# Varying a minibinder against hydroxyacylglutathione hydrolase

The target is hydroxyacylglutathione hydrolase from Shewanella pealeana.

Target sequence: MLHITPLAAFNDNYIWVFQSQQNTGAESSGIYVVDPGDGQVVIDYLIQTGQALLGILITHHHHDHTGGIEQLIRRFGAQIAVYGPQSENIIGVNHPIVANGDISLTNAGLNAKVIQLPGHTLGHIAYLIEDVLFCGDTLFSAGCGRIFEGSAEQMYQSLSELGQLPDNTKVCCAHEYTIANLAFANRVEPNNAALIDYTKKAQALRAQNLPTLPSSIGQEKAINPFLRSDSEEICQSLSIQFQQPINNPLQSFSLLRQWKDNF

Starting minibinder: LNIDWEAVAARIREILAGDDDAYAKGLKAHAWWWDNNLGAAYRRARREYPSDSPEFQRRHREIEAEHRRFVELYFELARQ

Backbone model:
């Protein structure tokens, strides 16, 4: 139903492009972009494809997600809708989002479900459109975002909420961090057969310079240590690494994040 | 980072005094700020270090803290 395309930006960012596959009428022709940190990448894509820009969706305030807004508005006009979290104080947002819930992307006839995900930043949000999740820097393949502004409890709860989505939900996160994340995942859960198999597949993709994304919620639940903090093997690895017993999943999650930050 | 915050404030005030609407003023100030203060440093850091490395993350935190200070200053001056 939804057509999605990753645009590589900087060293490891993805700007996600999406549009409705079934909505081919002239008045609904065009694309949305998620987290356009580099406006020129988007402009080049629009020129190459002849597509119109319908709007911009922002997950949080970091510059590698917002840095293209000014250039895109200057090029295509202030009527372009820029959605983003109000609490993140993002210069260039003209459609501020204040709560969980549905928003209408009226130019495309699409509905997006907004999910608040505090942790990486306090006002971080995700957009769920059909079976596609644009989750910015909260959930990565085999990893999660660093905690810059929130708390371990907030990030744990945010990731737990994403883990409740249907297993076939596509994960369109903002960075190609999979190989580095898998190095840590294999250190903390080395006997996880699904993780071992995924590591081989991800390595083969990256050897060909192909994306590892989208992932899925089902895959991430099978291999991502930040969605597996109650795993007996992970708790054992943490107990050895930190020389202390592991008493609950939040403690496990907090130590995982601490370990990876220093890994 | 060697940011001349008096010069930044002066440039923001100049933009705010101009003929653009409030939305355009914000975009113009942000573009100037990035192009003249943080953009080159940010691009260098991303080239020199893997993005998930401790070295890049320390630099990233510094850059984002200065960016937040800019945004706060912009809205403070815009309210005047």
């Amino acid at each position: 139903m939804l057509h999605i395309t990753p645009l590589a930006a900087f060293n490891d960012n993805y700007i996600w492009v999406f549009q409705s596959q079934q909505n081919t009428g002239a008045e609904s022709s065009g694309i949305y972009v998620v987290d356009p940190g580099d406006g020129q990448v988007v402009i080049d894509y629009l020129i190459q494809t002849g597509q119109a820009l319908l709007g911009i969706l922002i997950t949080h305030h970091h510059h590698d997600h917002t840095g293209g807004i000014e250039q895109l508005i200057r090029r295509f006009g202030a009527q372009i809708a820029v959605y983003g979290p109000q609490s993140e104080n993002i210069i260039g947002v003209n459609h501020p989002i204040v709560a969980n819930g549905d928003i209408s992307l009226t130019n495309a006839g699409l509905n997006a479900k907004v999910i608040q995900l505090p942790g990486h930043t306090l006002g971080h949000i995700a957009y769920l459109i059909e079976d596609v999740l644009f989750c910015g820097d909260t959930l990565f393949s085999a990893g999660c975002g660093r905690i810059f502004e929130g708390s371990a409890e907030q990030m744990y709860q945010s990731l737990s909420e994403l883990g409740q989505l249907p297993d076939n939900t596509k994960v369109c996160c903002a960075h190609e961090y999979t190989i580095a994340n898998l190095a840590f995942a294999n250190r903390v859960e080395p006997n996880n057969a699904a993780l071992i198999d995924y590591t081989k597949k991800a390595q083969a993709l990256r050897a060909q310079n192909l994306p590892t994304l989208p992932s899925s919620i089902g895959q991430e639940k099978a291999i991502n240590p930040f969605l597996r903090s109650d795993s007996e093997e992970i708790c054992q690895s943490l107990s050895i690494q930190f020389q202390q017993p592991i008493n609950n999943p939040l403690q496990s999650f907090s130590l995982l994040r601490q370990w990876k930050d220093n890994f | 980072l060697n940011i001349d915050w008096e010069a930044v404030a002066a440039r923001i005030r100049e933009i705010l005094a101009g003929d653009d609407d409030a939305y355009a003023k914000g975009l113009k100030a942000h573009a100037w700020w990035w192009d003249n203060n943080l953009g080159a440093a940010y691009r260098r850091a991303r080239r020199e270090y893997p993005s998930d490395s401790p070295e890049f993350q320390r630099r990233h935190r510094e850059i984002e803290a200065e960016h937040r200070r800019f945004v706060e200053l912009y809205f403070e001056l815009a309210r005047q």

Every structure and binding outcome here is computed rather than measured.

## p.Glu64Asp

Binder Glu64, in helix 3, rests against target His62 and hydrogen-bonds to the His63 backbone. Could shortening it weaken the interaction?

Unlikely; binding is predicted to strengthen, and this mutant becomes the working design. Asp64 hydrogen-bonds to target His61, which may outweigh its closeness to the like-charged Glu149.

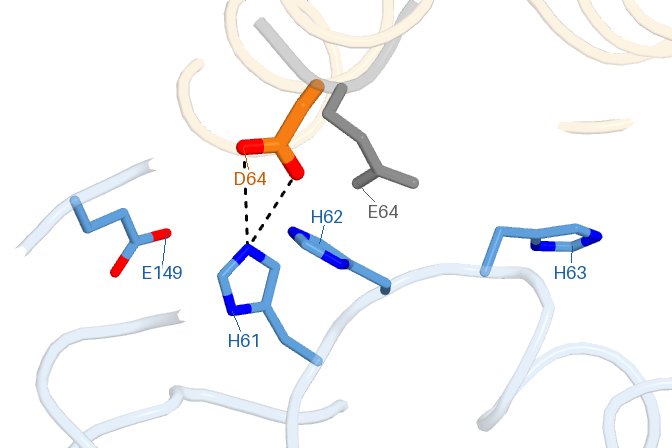
p.Glu64Asp, with the old side chain gray, the new one orange, and target His61, His62, His63 and Glu149 blue. Throughout, dashed lines are the polar contacts of just the one model drawn; the text counts only contacts that most of the models share.

## p.Arg46Ala

Binder Arg46, in helix 2, grazes target Asp64 and the loop from Phe10 to Asn13. Does an alanine mutant keep, gain or lose binding?

It is expected to lose binding and is dropped. The Ala46 backbone hydrogen-bonds to target Asn11, but binder Trp34 loses its bond to target His63. Removing a positive charge near two aspartates may be the cost.

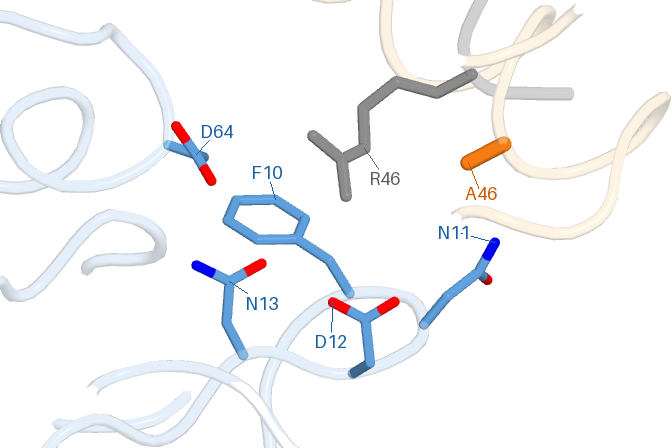
p.Arg46Ala beside target Phe10, Asn11, Asp12, Asn13 and Asp64.

## p.Tyr23Phe, p.Ser51Tyr and p.Asp52Pro

Binder Tyr23, in helix 2, touches target Ala78 and Asn94 and hydrogen-bonds to the Gly92 backbone. In the binder's loop, Ser51 bonds to target Asp12 and Tyr177, and the Asp52 backbone to target Arg146. Which binds more tightly, mutant or working design?

The working design, by a wide predicted margin. The mutant cannot be placed reliably, so lost hydrogen bonds or a distorted loop are only guesses.

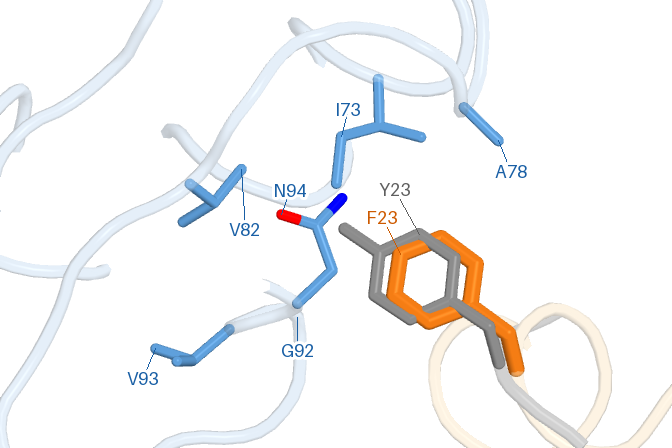
The p.Tyr23Phe site, with target Ala78, Gly92 and Asn94.

## p.Leu27Phe

Binder Leu27, in helix 2, lies against target Glu70 and Ile73. Would phenylalanine tighten or loosen the grip?

Loosen it greatly, the prediction says, so leucine stays. No dependable binding arrangement emerges. The rigid ring is probably too bulky for the space beside this target helix.

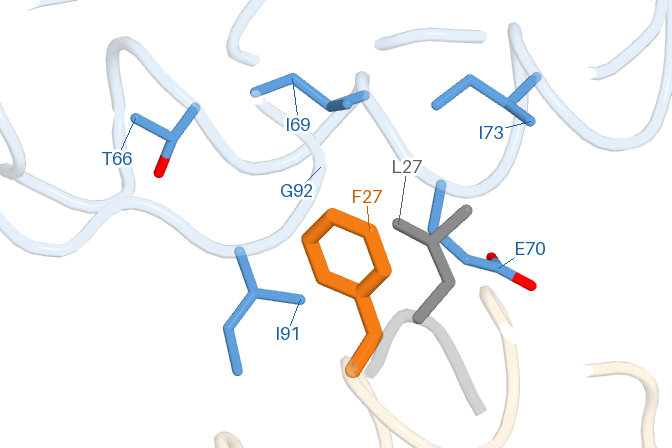
p.Leu27Phe among target Glu70, Ile73, Ile91 and Gly92.

## p.Tyr42Asp

Binder Tyr42, in helix 2, leans on target His63. Could aspartate here weaken the interaction?

Unlikely; predicted binding stays similar, and the change is not kept. Asp42 makes no lasting contact, and binder Trp34 loses its hydrogen bond to target His63, suggesting that neither interaction is essential.

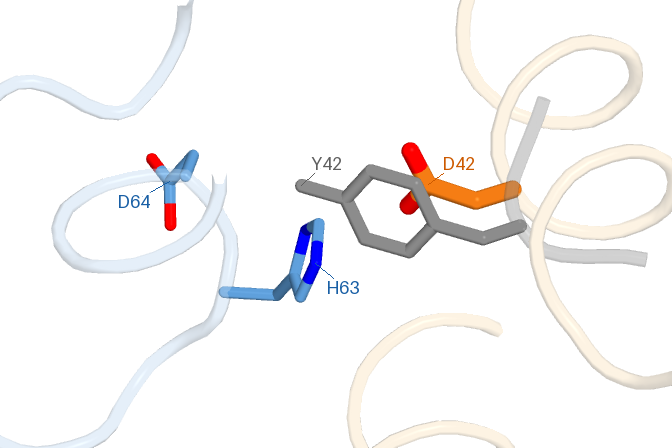
p.Tyr42Asp near target His63 and Asp64.

## p.His30Asn, p.Asp64Glu and p.Glu72Arg

Binder His30, in helix 2, touches target Ile91. In helix 3, Asp64 bonds to target His61, while Glu72 has no stable partner. Should we expect this mutant to keep, gain or lose binding?

A gain is predicted, and all three changes carry forward. Asn30 still touches target Ile91, Glu64 recovers its contacts with target His62 and His63, and Arg72 stays free. Binder Tyr42 now bonds to the target's Asp64 backbone, and binder Arg68 meets target His61. Since aspartate earlier beat glutamate at 64, the other changes may supply the gain, but none is isolated.

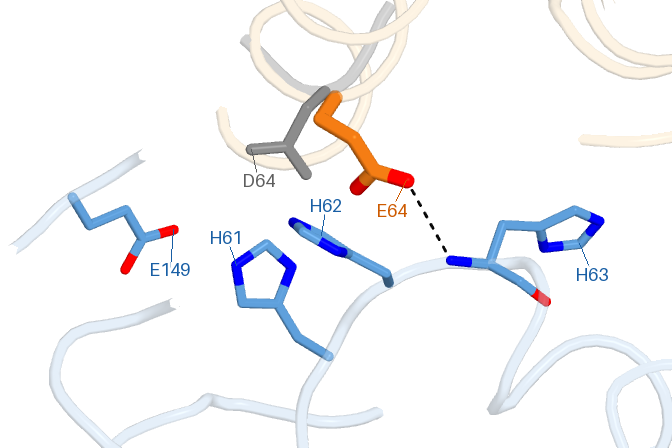
p.Asp64Glu with target His61, His62, His63 and Glu149.

## p.Ala22Pro, p.Trp33Phe and p.Phe75Tyr

Binder Ala22 and Trp33, in helix 2, have no regular target contact; Phe75, in helix 3, sits against target Ile91. Set this mutant beside the working design: which holds more tightly?

The mutant, as modelled, and it becomes the working design. Tyr75 stays on target Ile91, while Pro22 and Phe33 remain unengaged. Binder Arg61 gains a hydrogen bond to the target's Phe148 backbone as binder Tyr42 loses its bond. Contacts at the changed positions do not explain the improvement.

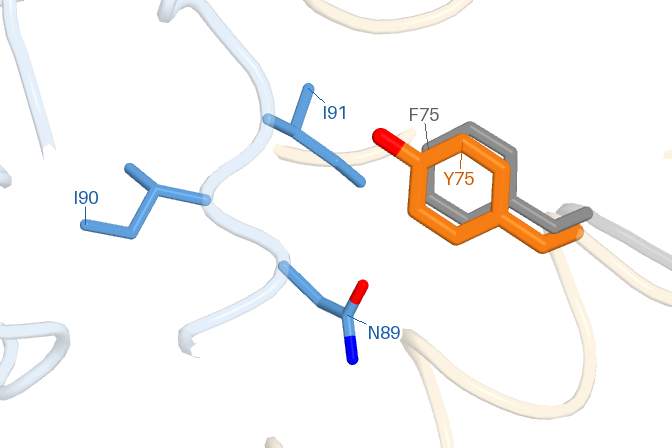
p.Phe75Tyr beside target Asn89, Ile90 and Ile91.

## p.Ala17Gly, p.Leu27Phe and p.Tyr75Glu

Binder Ala17, in helix 1, has no steady partner. Leu27 now nestles among target Glu70, Ile73, Ile91 and Gly92, and binder Tyr75 also meets Ile91. Would these changes tighten or loosen the hold?

The computed hold is far looser, with no trustworthy placement, and the mutant is discarded. Phe27 could suffice to explain this, given its effect alone.

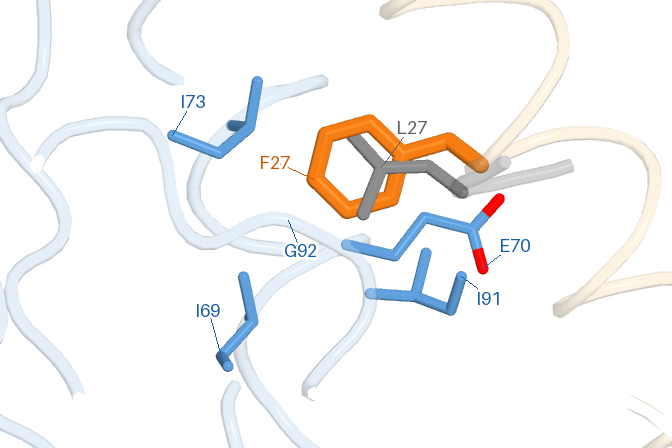
p.Leu27Phe with target Ile69, Glu70, Ile73 and Ile91.

## p.Arg46Trp, p.Gln57Tyr and p.Arg61Trp

Binder Arg46 now touches target Phe10, forms a salt bridge with Asp12 and hydrogen-bonds to Asn13. In binder helix 3, Gln57 meets target Arg146 and Phe148, and Arg61 holds that same phenylalanine. Could three aromatic replacements weaken binding?

Unlikely; it is predicted to stay similar, and the working design stands. Trp46 lies on target Phe10 and Asn11, Tyr57 adds a bond to target Tyr177, and Trp61 still covers target Phe148. Ring packing may offset the polar contacts lost.

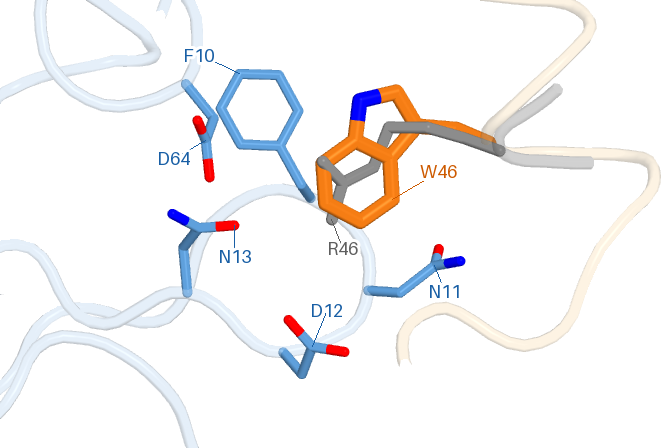
p.Arg46Trp beside target Phe10, Asn11, Asp12 and Asn13.

## p.Ser51Gln, p.His60Gln and p.Glu64Asp

Binder Ser51 bonds to target Asp12 and Tyr177. Binder His60 and Glu64, in helix 3, both touch target His62, and Glu64 bonds to the target's His63 backbone. Is binding kept, gained or lost?

Lost, by prediction, so the mutant is set aside. Gln51 bonds to target Asp12 and Asn13, but Gln60 and Asp64 only brush the target's histidine loop. Asp64 lacks its earlier bond to target His61, so its value seems to depend on its neighbours.

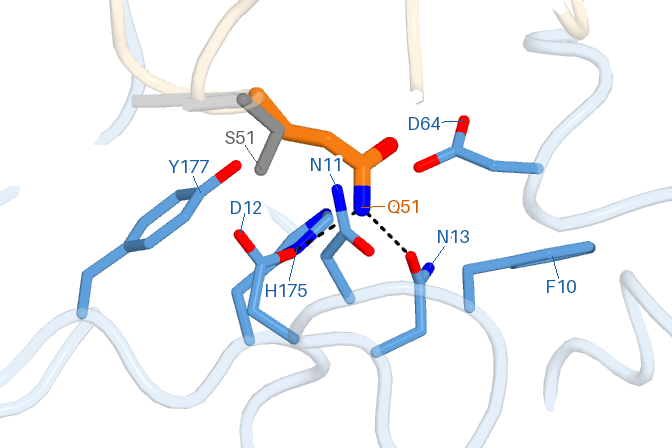
p.Ser51Gln with target Asp12, Asn13 and Tyr177.

## p.Trp34Thr, p.Gln57Met and p.His60Ile

Binder Trp34, in helix 2, presses on target His63 and hydrogen-bonds to it. Gln57 touches target Arg146 and Phe148, and His60 touches target His62. Which binds better, this mutant or the working design?

The working design is predicted to, and it stays. Thr34 touches target His63 without the bond, Met57 keeps the same partners, and Ile60 shifts to target Phe148. The binder's loop also releases target Tyr177. These losses probably add up.

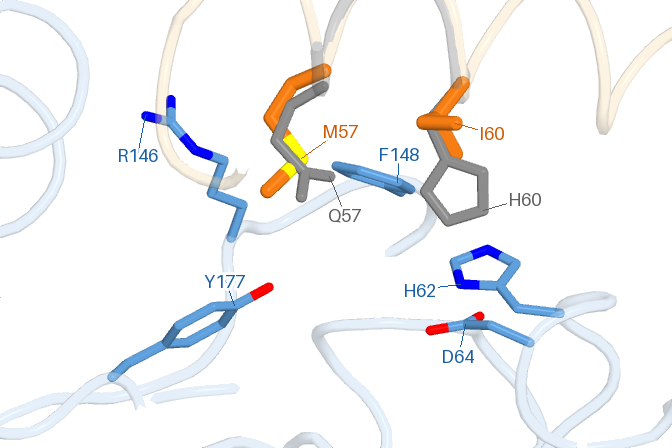
p.Gln57Met and p.His60Ile near target His62, Arg146 and Phe148.

## p.Gln57Leu, p.His60Met and p.Arg61Tyr

Together, these helix 3 residues of the binder cover target His62, Arg146 and Phe148. Would more hydrophobic side chains tighten or loosen the grip?

Likely neither; computed binding is similar, and nothing carries forward. Leu57 retains target Arg146, while Met60 and Tyr61 make no persistent contact. This stretch may contribute less than its contacts suggest.

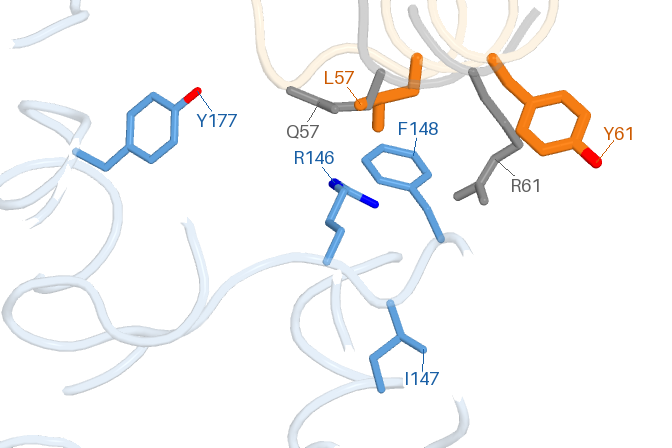
p.Gln57Leu and p.Arg61Tyr near target Arg146, Ile147 and Phe148.

## p.Ser51Tyr, p.Val71Arg and p.Tyr74Phe

Binder Ser51 bridges target Asp12 and Tyr177. In helix 3, Val71 touches target Asn89 and Tyr74 touches target Ile91. Could these changes weaken the interaction?

Yes, weaker binding is predicted, and they are dropped. Arg71 adds hydrogen bonds to target His61 and the Asn89 backbone, and Phe74 keeps target Ile91, but Tyr51 merely rests on target Tyr177. Losing serine's bonds may outweigh the additions.

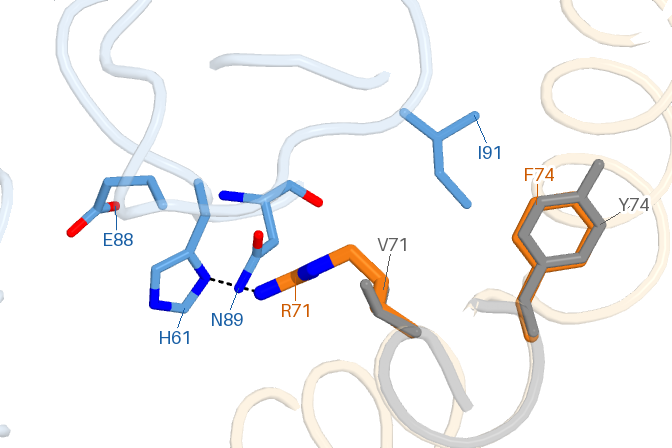
p.Val71Arg and p.Tyr74Phe with target His61, Asn89 and Ile91.

## p.Leu27Gly, p.Arg61Pro and p.Tyr74Phe

Binder Leu27 sits among target Glu70, Ile73, Ile91 and Gly92; binder Arg61 holds target Phe148, and Tyr74 meets target Ile91. Does this mutant grip more tightly or more loosely?

Far more loosely in the prediction, so it is rejected. Gly27 hardly reaches the target, Phe74 loses contact, and Pro61 touches target Phe148 without a hydrogen bond. Glycine probably leaves a cavity, and both it and proline can destabilize helices.

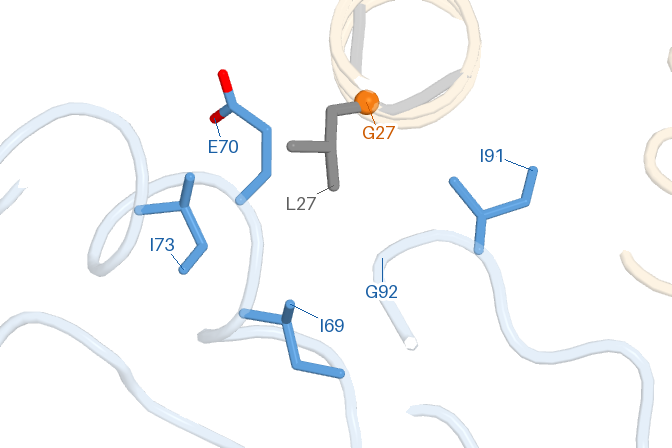
p.Leu27Gly among target Glu70, Ile73, Ile91 and Gly92.

## p.Pro22Ala

Binder Pro22, early in helix 2, has no lasting target contact. Which binds more tightly, the alanine mutant or the working design?

Neither; they are modelled as equivalent, and proline stays. Ala22 is just as unengaged, so the gain that accompanied Pro22 probably comes from Phe33, Tyr75 or both.

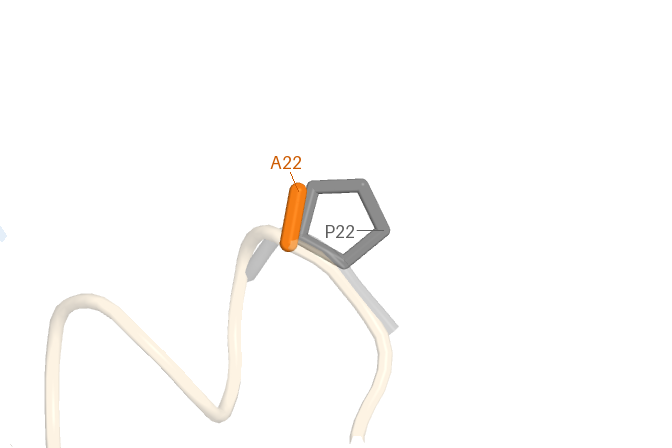
p.Pro22Ala, with no target residue near enough to draw.

## p.Gly26Ala, p.Ser51Leu and p.Tyr74Ala

Binder Gly26, in helix 2, skims target Ile91, which binder Tyr74 presses against; Ser51 bonds to target Asp12 and Tyr177. Will this mutant keep, gain or lose binding?

A large loss is expected, and the working design stands. Ala26 still only skims, Leu51 touches target Tyr177 without hydrogen bonds, and Ala74 loses contact. Binder Val71 and Tyr75 also let go, suggesting that damage around target Ile91 compounds the loss of serine.

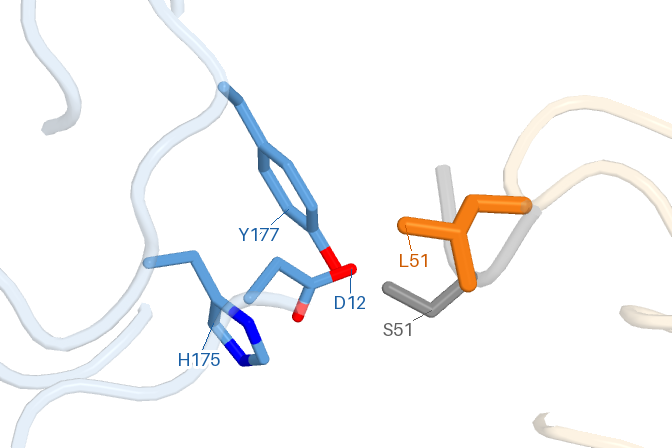
p.Ser51Leu beside target Asp12, His175 and Tyr177.

## p.Val71Leu

Binder Val71 rests on target Asn89. Could the larger leucine weaken the interaction?

Unlikely; predicted binding is about the same, and valine stays. Leu71 reaches target Ile91 instead, while binder Glu64 switches its hydrogen bond to target His61, and binder Arg61 and Arg68 give up some contact. These exchanges seem to cancel.

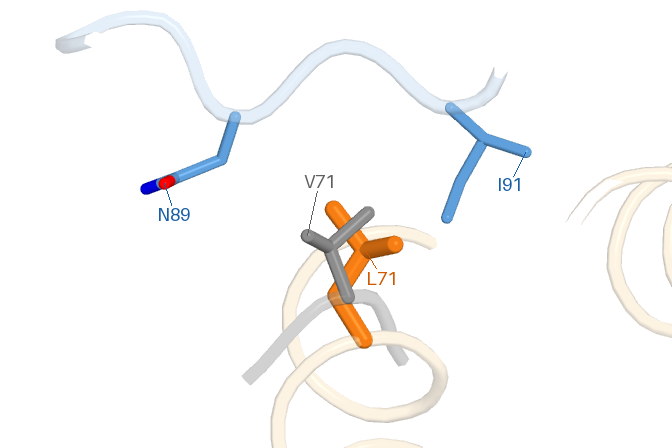
p.Val71Leu near target Asn89 and Ile91.

## The resulting design and the target's preferences

The best design overall carries p.Ala22Pro, p.His30Asn, p.Trp33Phe, p.Glu72Arg and p.Phe75Tyr. It is predicted to bind far better than the start, with a confidently modelled interface.

Final sequence: LNIDWEAVAARIREILAGDDDPYAKGLKANAWFWDNNLGAAYRRARREYPSDSPEFQRRHREIEAEHRRFVRLYYELARQ

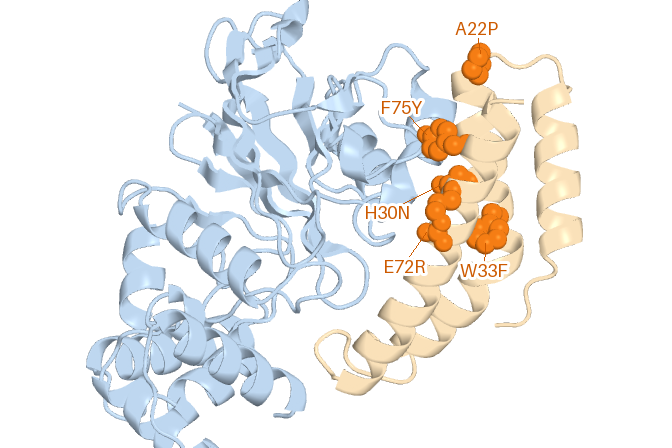
The final complex, with the target pale blue, the binder pale orange and side chains that differ from the start as orange spheres.

What, then, does this target want? The predictions favor close packing around target Ile73 and Ile91. The clearest case is leucine at binder position 27, accompanied by Tyr23, Asn30 and aromatic rings at 74 and 75.

They also favor a small hydrogen-bonding serine at binder position 51, between target Asp12 and Tyr177, although it is only ever replaced alongside other changes. Position 46 appears to suit a large side chain, arginine or perhaps tryptophan. Binder Trp34 and an acid at 64 meet the target's histidine loop, with the better acid depending on context. Positions 22, 42, 57, 60, 61 and 71 tolerate at least some substitutions.

The predictions argue against phenylalanine at binder position 27 and alanine at 46. With less certainty, because the changes come in groups, they also disfavor glycine at 27, larger residues at 51, proline at 61 and alanine at 74.